Antibody Fv edits against a DUF3892 domain-containing protein, one design at a time

The target is a bacterial DUF3892 domain-containing protein, possibly one domain of a longer chain.

Target sequence: MEADYYIIAVHYKDSDDTTFIEKVKLYDASEKLRSVVVANIEDGQTVMTAVKGTDGKYYKGAVVNVVKIDGIKYIRTDKNSTKRDNLDKLPKY

Starting antibody, heavy chain (HC) and light chain (LC) variable domains, each numbered sequentially: VH: QVQLQQSGPGLVKPSGTLSLTCAVSGASISEQFIWSWVRQSPGRGLEWIGGIRRSGSTDYSPSLKSRVTMSVDQPKNQFSLHLTSVTAADTAVYYCARKKTLRTYWGQGTLVTVSS VL: DIQLTQSPSSLSVSVGDRVTITCRASQAIFDNLAWYQQKPGKAPKLLLYAADKLESGVPSRFSGSGSGTDFTLTISSLQPEDFATYYCQHAQFPLFFGGGTKVEIK

Structures and outcomes here are all computed: every verdict on binding comes from a predicted interface score, and nothing has been measured.

1. The first design makes one edit in CDR-H2, HC D59E. In the template, which is the starting antibody, D59 only grazes the target's K32. The edit keeps the negative charge and lengthens the side chain. Predicted affinity is essentially unchanged, so the template stays. E59 still makes only slight contact with target K32, and now with N40 too. Nearby, HC R53 loses its packing on target Q45 and HC R54 its salt bridge with D43. A likely reason for the flat result is that the charge is the same and neither side chain gets a firm hold.

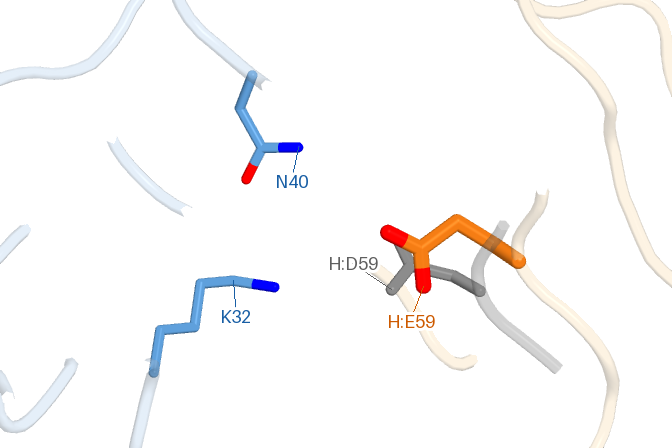
HC D59E, with the old side chain in gray, the new one in orange and the target's K32 and N40 in blue. These views use one predicted model apiece and draw its polar contacts as dashes; a bond that most other predictions lack is treated as absent in the text.

2. This design pairs HC R54N in CDR-H2 with HC T101H in CDR-H3. R54 hydrogen-bonds to the backbone of target E42 and forms a salt bridge with D43, at the end of a helix. T101 packs on target E2, A3 and D4, and its own backbone hydrogen-bonds to D4. By the score the design is far inferior, and the template stays. The model finds no reliable placement for the variant, so there are no new contacts to read. Losing arginine's positive charge beside D43 probably hurts, but the two edits came together and their shares can't be separated.

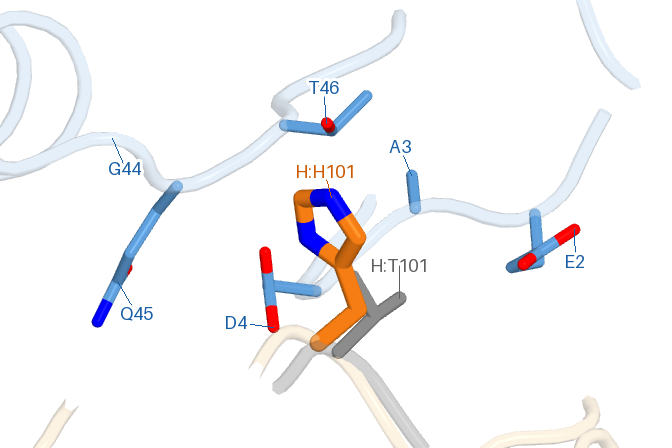
HC T101H near the target's E2, A3, D4, G44, Q45 and T46.

3. In CDR-L1, LC I29T replaces a greasy side chain with a smaller, more polar one. I29 has only marginal contact with target Y27, a loop residue. Computed binding holds level, and the template is kept. T29 touches Y27 just as lightly, while the neighboring LC A28 no longer packs on it. The position probably tolerates the swap because it contributes so little contact in the first place.

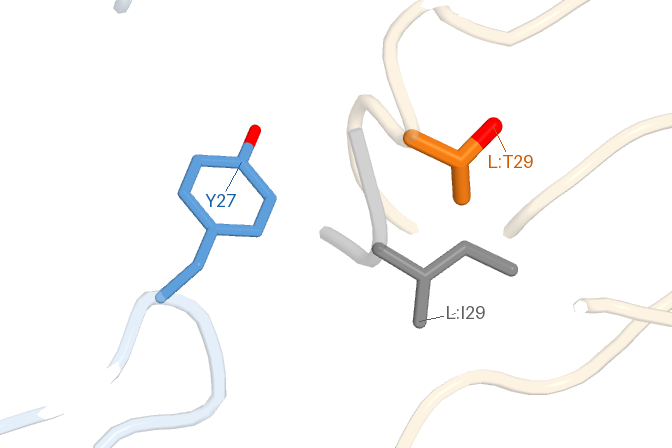
LC I29T beside the target's Y27.

4. One residue further along CDR-L1, the edit is LC F30Y, which adds a single hydroxyl to the ring. F30 packs on target Y6, Y27, Y58, Y59 and K60, a largely aromatic patch. Predicted binding is much weaker, and the template stays. The model no longer settles on a trustworthy pose, so the contacts can't say why. One possibility is that the added polar group is poorly accommodated where the plain ring was packed.

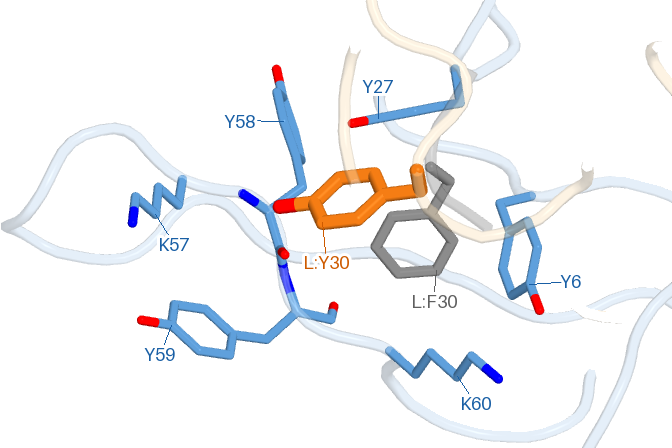
LC F30Y, laid onto the earlier design's pose, with the target's Y6, Y27, K57, Y58, Y59 and K60.

5. Back in CDR-H2, the edit is HC S57R. S57 is a short side chain that just brushes target N40 and D43, both on a helix. Computed binding goes up by a large margin, and this design becomes the template. R57 forms a salt bridge with target D43, hydrogen-bonds to N40 and to the backbone of A39, and packs on both A39 and N40. HC R54 gives up its salt bridge with D43 in the process, and LC Q92 gains a hydrogen bond to target D28. The likely reason is that a long, positively charged side chain can reach an acidic helix that serine can't.

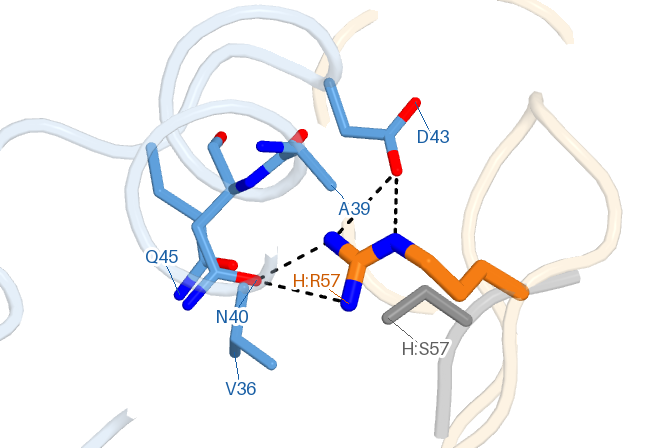
HC S57R with the target's V36, A39, N40, D43 and Q45.

6. With R57 in place, the next design edits its near neighbor: HC R54H. R54 still hydrogen-bonds to the backbone of target E42 and packs on D43. Predicted affinity decreases, so the template with R54 is kept. H54 only skims D43 and loses the E42 bond. HC Q32 picks up a hydrogen bond to the E42 backbone, but HC R57 loses its contacts with N40. Histidine is shorter than arginine and mostly uncharged at neutral pH, which probably makes it a poorer partner for this acidic stretch.

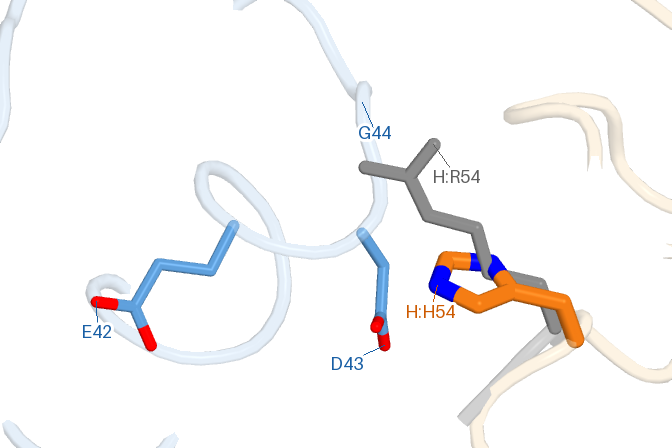
HC R54H with the target's E42, D43 and G44.

7. Two edits arrive together here: HC Q32K in CDR-H1 and LC D31M in CDR-L1. Q32 packs on target G44, next to the acidic E42 and D43. D31 holds a salt bridge with target K60. The design is superior by the score and becomes the template. K32 packs on both D43 and G44, while M31 swaps the salt bridge for packing on K60. LC F30 also gains contact with target A50, and LC N32 with the backbone of D4. A positive charge near D43 is a plausible help, though neither edit can be credited alone.

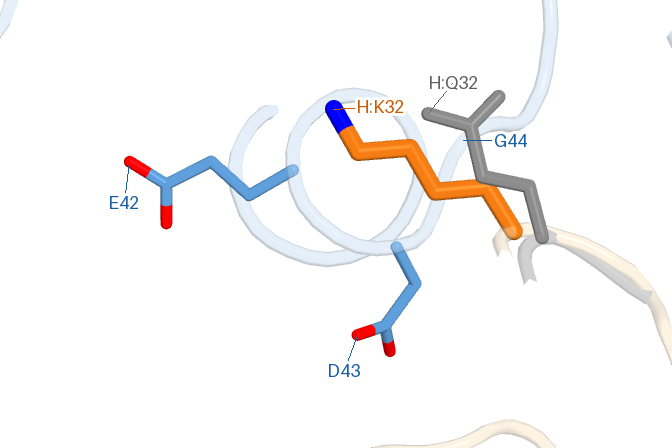
HC Q32K with the target's E42, D43 and G44.

8. In CDR-L3 the edit is LC Q92Y. Q92 packs on target Y5 and hydrogen-bonds to D28. Predicted binding is weaker, and the template stays. Y92 covers more of the surface, packing on target D4, Y5 and K32, but the hydrogen bond to D28 is gone. The larger aromatic ring probably doesn't make up for that lost polar contact.

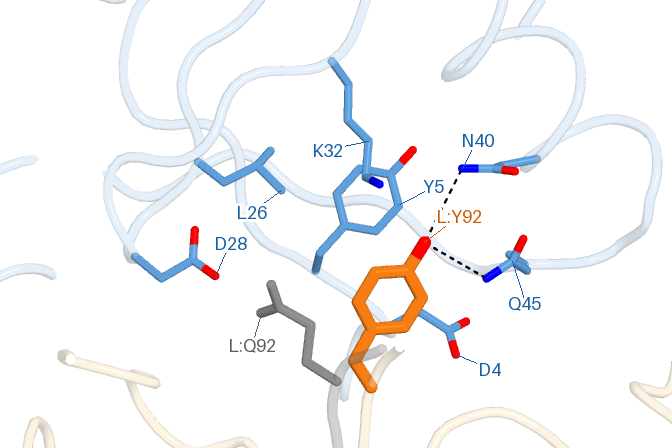
LC Q92Y with the target's D4, Y5, L26, D28, K32, N40 and Q45.

9. CDR-H3 is next, with HC L102Q. L102 packs on target E2, a charged loop residue near the start of the chain. Computed binding goes up, and the design becomes the template. The contacts don't obviously explain it: Q102 has only light contact with target E2, A3 and Y6, and HC K100 loses its hydrogen bond to the G44 backbone. On the other side of the ledger, HC R53 packs on target Q45 again and HC R54 renews its packing on D43. A polar side chain may simply suit the surroundings of E2 better than a greasy one.

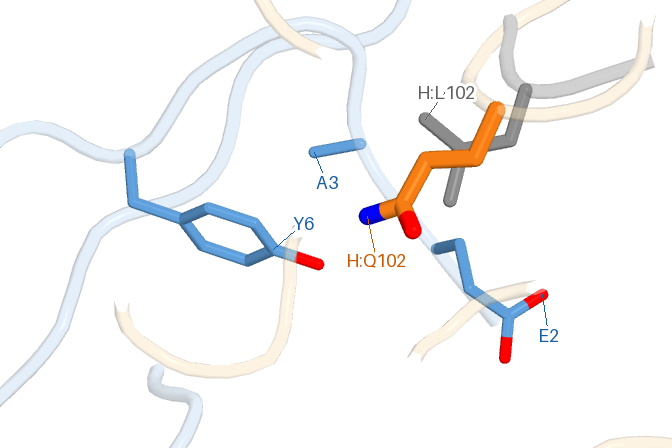
HC L102Q with the target's E2, A3 and Y6.

10. Four edits go in at once: HC R53F in CDR-H2, LC N32I in CDR-L1, and LC H90Y and LC F93Q in CDR-L3. R53 packs on target D43 and Q45 and hydrogen-bonds to Q45, and N32 packs on Y6. H90 and F93 have no steady contact with the target. Predicted affinity increases, and the design becomes the template. F53 keeps the packing on D43 and Q45 without the hydrogen bond, I32 still packs on Y6, and Y90 now packs on and hydrogen-bonds to D28. Q93 remains out of contact. The new D28 contact is a reasonable candidate for the gain, but nothing here isolates it.

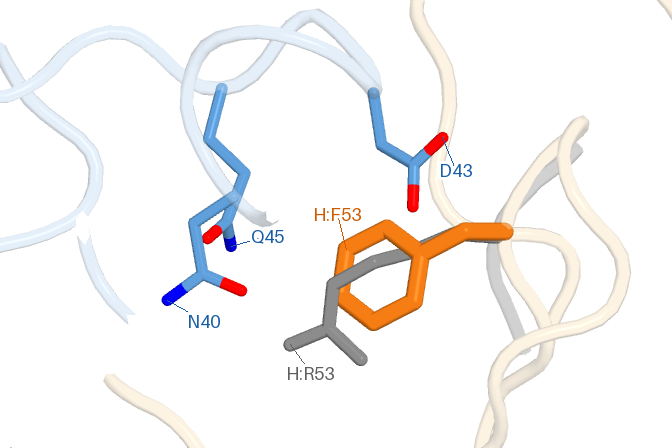
HC R53F with the target's N40, D43 and Q45.

11. This design combines HC K100R in CDR-H3 with LC I32Q in CDR-L1. K100 has no steady target contact in the current template, while I32 packs on target Y6. By the score the design is neither superior nor inferior, and the template stays. That is a little surprising, since R100 forms a salt bridge with target D4 and hydrogen-bonds to T46 and to the backbone of G44. Q32 still packs on Y6, and HC Q102 loses its hydrogen bond to the A3 backbone. The contacts don't explain the level result; one edit may be offsetting the other.

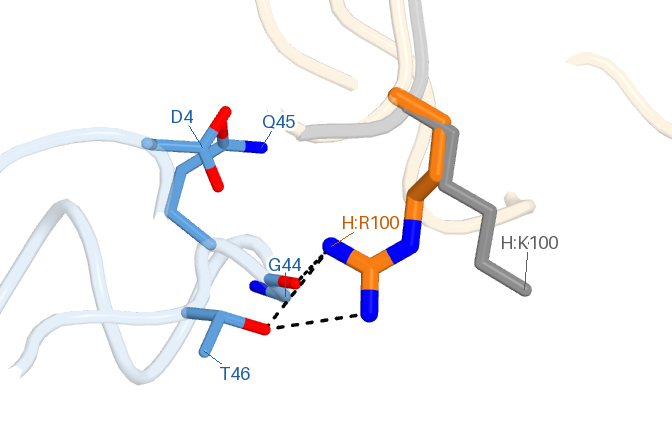
HC K100R with the target's D4, G44, Q45 and T46.

12. LC Y49D changes a framework residue that packs on target E2. Aspartate is smaller and brings a negative charge next to another one. Even so, computed binding stays about where it was, and the template is kept. D49 makes only slight contact with E2, and HC T101 no longer packs on D4. The position probably carries little of the predicted binding, since even an unfavorable charge pairing costs nothing noticeable.

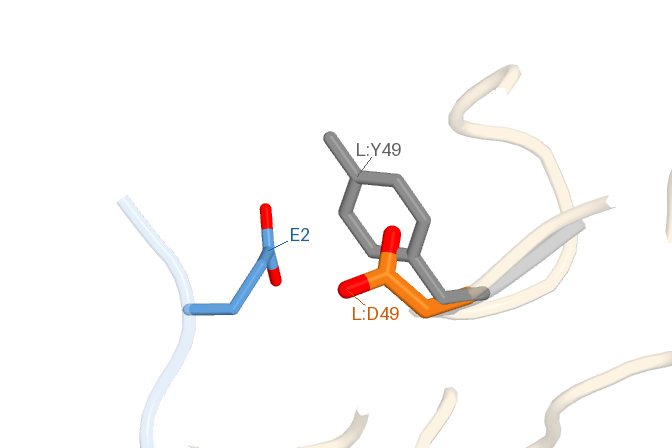
LC Y49D beside the target's E2.

13. Two conservative edits come next: LC I32L in CDR-L1 and LC Y49F in the framework. I32 packs on target Y6, and Y49 on E2. Predicted binding is no stronger and no weaker, so the template stays. L32 still packs on Y6 and F49 still packs on E2. Both replacements are close in size and character to the originals, which fits the lack of change.

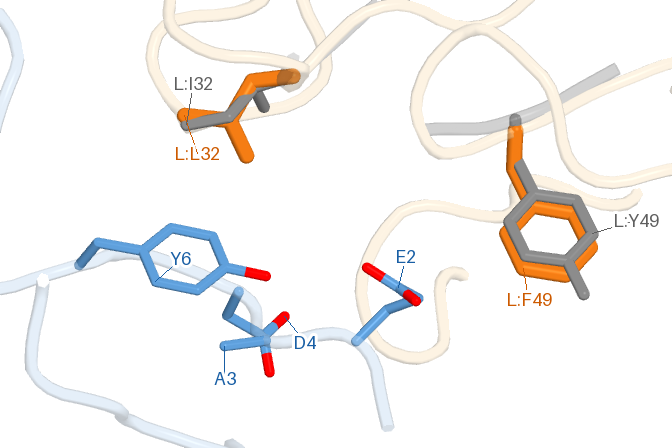
LC I32L and LC Y49F with the target's E2, A3, D4 and Y6.

14. Four edits are combined: HC I34T in CDR-H1, HC R57F in CDR-H2, LC F30M in CDR-L1 and LC Y49R in the framework. I34 packs on target Q45. R57 holds its salt bridge with D43 and its hydrogen bonds to N40 and the A39 backbone. F30 packs on Y6, Y27, A50, Y58, Y59 and K60, and Y49 on E2. Predicted affinity decreases sharply, and the template stays. F57 only packs on target V36 and A39, T34 grazes Q45, and M30 loses Y58 and Y59. R49 does gain a salt bridge with E2. Giving up the charge at HC 57 is a likely contributor, but the blame can't be divided.

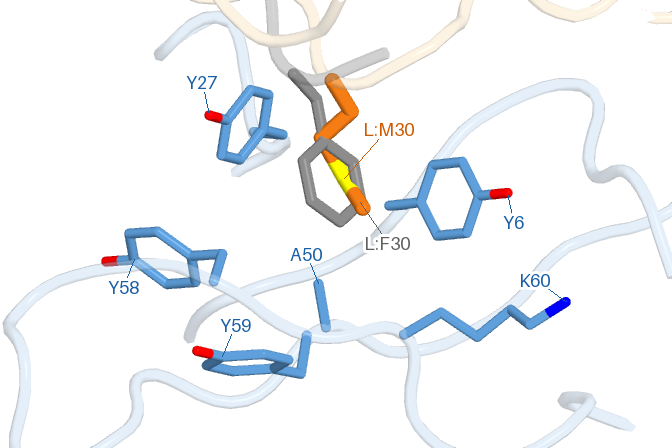
LC F30M with the target's Y6, Y27, A50, Y58, Y59 and K60.

15. Another set of four: HC K32I in CDR-H1, HC F53L in CDR-H2, HC Q102F in CDR-H3 and LC A28L in CDR-L1. K32 packs on target G44, F53 on D43 and Q45, and A28 on Y27, while Q102 hydrogen-bonds to the A3 backbone. The design is far inferior by the score, and the template stays. I32, L53 and L28 keep the same packing partners, and F102 packs on E2 and Y6 in place of the hydrogen bond. HC R57 also loses its hydrogen bonds to N40 and the A39 backbone. More greasy surface beside charged target residues may be a poor trade, though no single edit can be blamed.

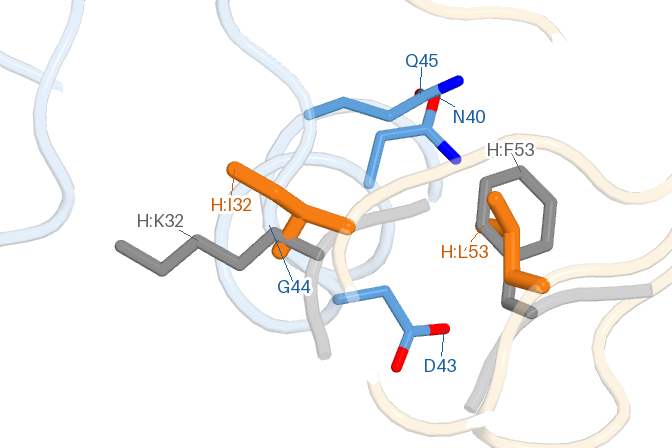
HC F53L and HC K32I with the target's N40, D43, G44 and Q45.

16. HC F53L appears again, this time with LC F30I, so both edits replace an aromatic ring with a smaller aliphatic side chain. F53 packs on target D43 and Q45, and F30 on Y6, Y27, A50, Y58, Y59 and K60. Predicted binding is much weaker, and the template stays. L53 keeps both partners. I30 packs only on Y6, Y27 and Y58, though its own backbone hydrogen-bonds to Y27. HC R57 loses its salt bridge with D43 and its hydrogen bonds. Reduced aromatic packing is a plausible cause, shared between the two edits in unknown proportion.

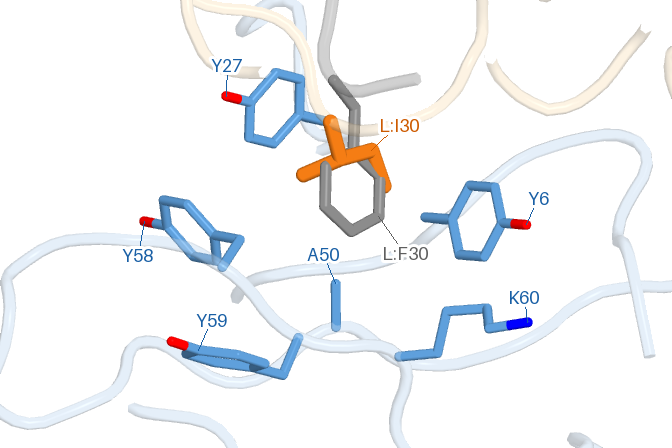
LC F30I with the target's Y6, Y27, A50, Y58, Y59 and K60.

17. The last design tests LC F30T alone. F30 has the same broad packing as before, on target Y6, Y27, A50, Y58, Y59 and K60. Computed binding goes down, and the template stays. T30 packs only on Y6 and Y27, and LC A28 lets go of Y27. Threonine is too small to cover what the phenylalanine ring covers, which probably accounts for the loss.

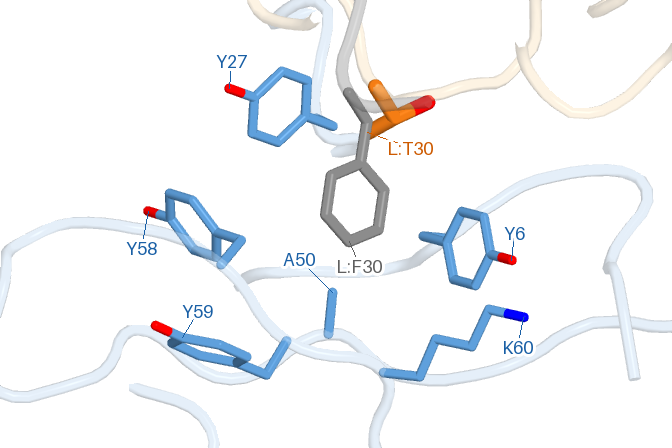
LC F30T with the target's Y6, Y27, A50, Y58, Y59 and K60.

The overall best is therefore the design from paragraph 10, which carries HC Q32K, R53F, S57R and L102Q plus LC D31M, N32I, H90Y and F93Q. Its predicted binding is far stronger than that of the starting antibody.

Final sequence: VH: QVQLQQSGPGLVKPSGTLSLTCAVSGASISEKFIWSWVRQSPGRGLEWIGGIFRSGRTDYSPSLKSRVTMSVDQPKNQFSLHLTSVTAADTAVYYCARKKTQRTYWGQGTLVTVSS VL: DIQLTQSPSSLSVSVGDRVTITCRASQAIFMILAWYQQKPGKAPKLLLYAADKLESGVPSRFSGSGSGTDFTLTISSLQPEDFATYYCQYAQQPLFFGGGTKVEIK

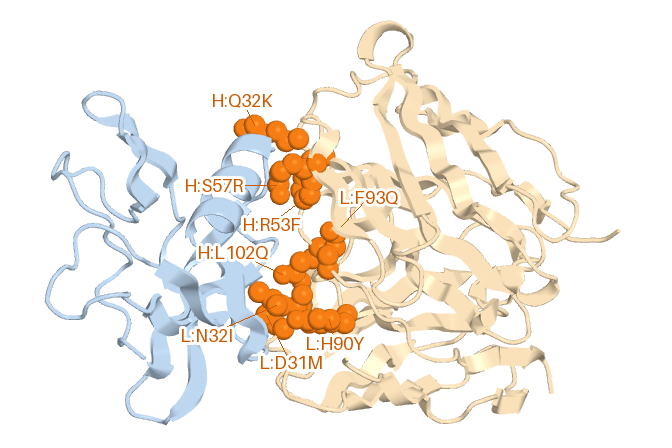
The whole final complex, with the target in pale blue, the binder in pale orange and the side chains that differ from the start as orange spheres.

What does this target want from a binder? The predictions favor positive charge in CDR-H2 facing the helix around A39, N40, E42 and D43. Arginine at HC 57 is the clearest case, since it brings a large gain on its own. HC R54 is worth keeping too, because histidine there is worse by itself. Lysine at HC 32 fits the same pattern, but it was only ever tested alongside other edits.

On the light chain, LC 30 wants phenylalanine, packed among target Y6, Y27, Y58 and Y59. Tyrosine and threonine each lose when tried alone, and methionine and isoleucine sit in losing combinations. LC 92 favors glutamine, which can hydrogen-bond to D28, over a bulkier tyrosine. Tyrosine at LC 90 may help at the same aspartate, with the caveat that it came in with three other edits.

Near E2, the predictions prefer glutamine to leucine at HC 102, although the contacts don't make the reason clear. HC 53 accepts phenylalanine, while leucine there appears only in losing combinations. LC 29, LC 49 and HC 59 look forgiving in the single edits tried, so they are poor places to look for large gains.

The things to avoid are removing arginine near the acidic helix, shrinking the ring at LC 30 or adding a hydroxyl to it, and assuming that a new contact means better predicted binding. HC K100R comes with several new contacts, and its design only breaks even.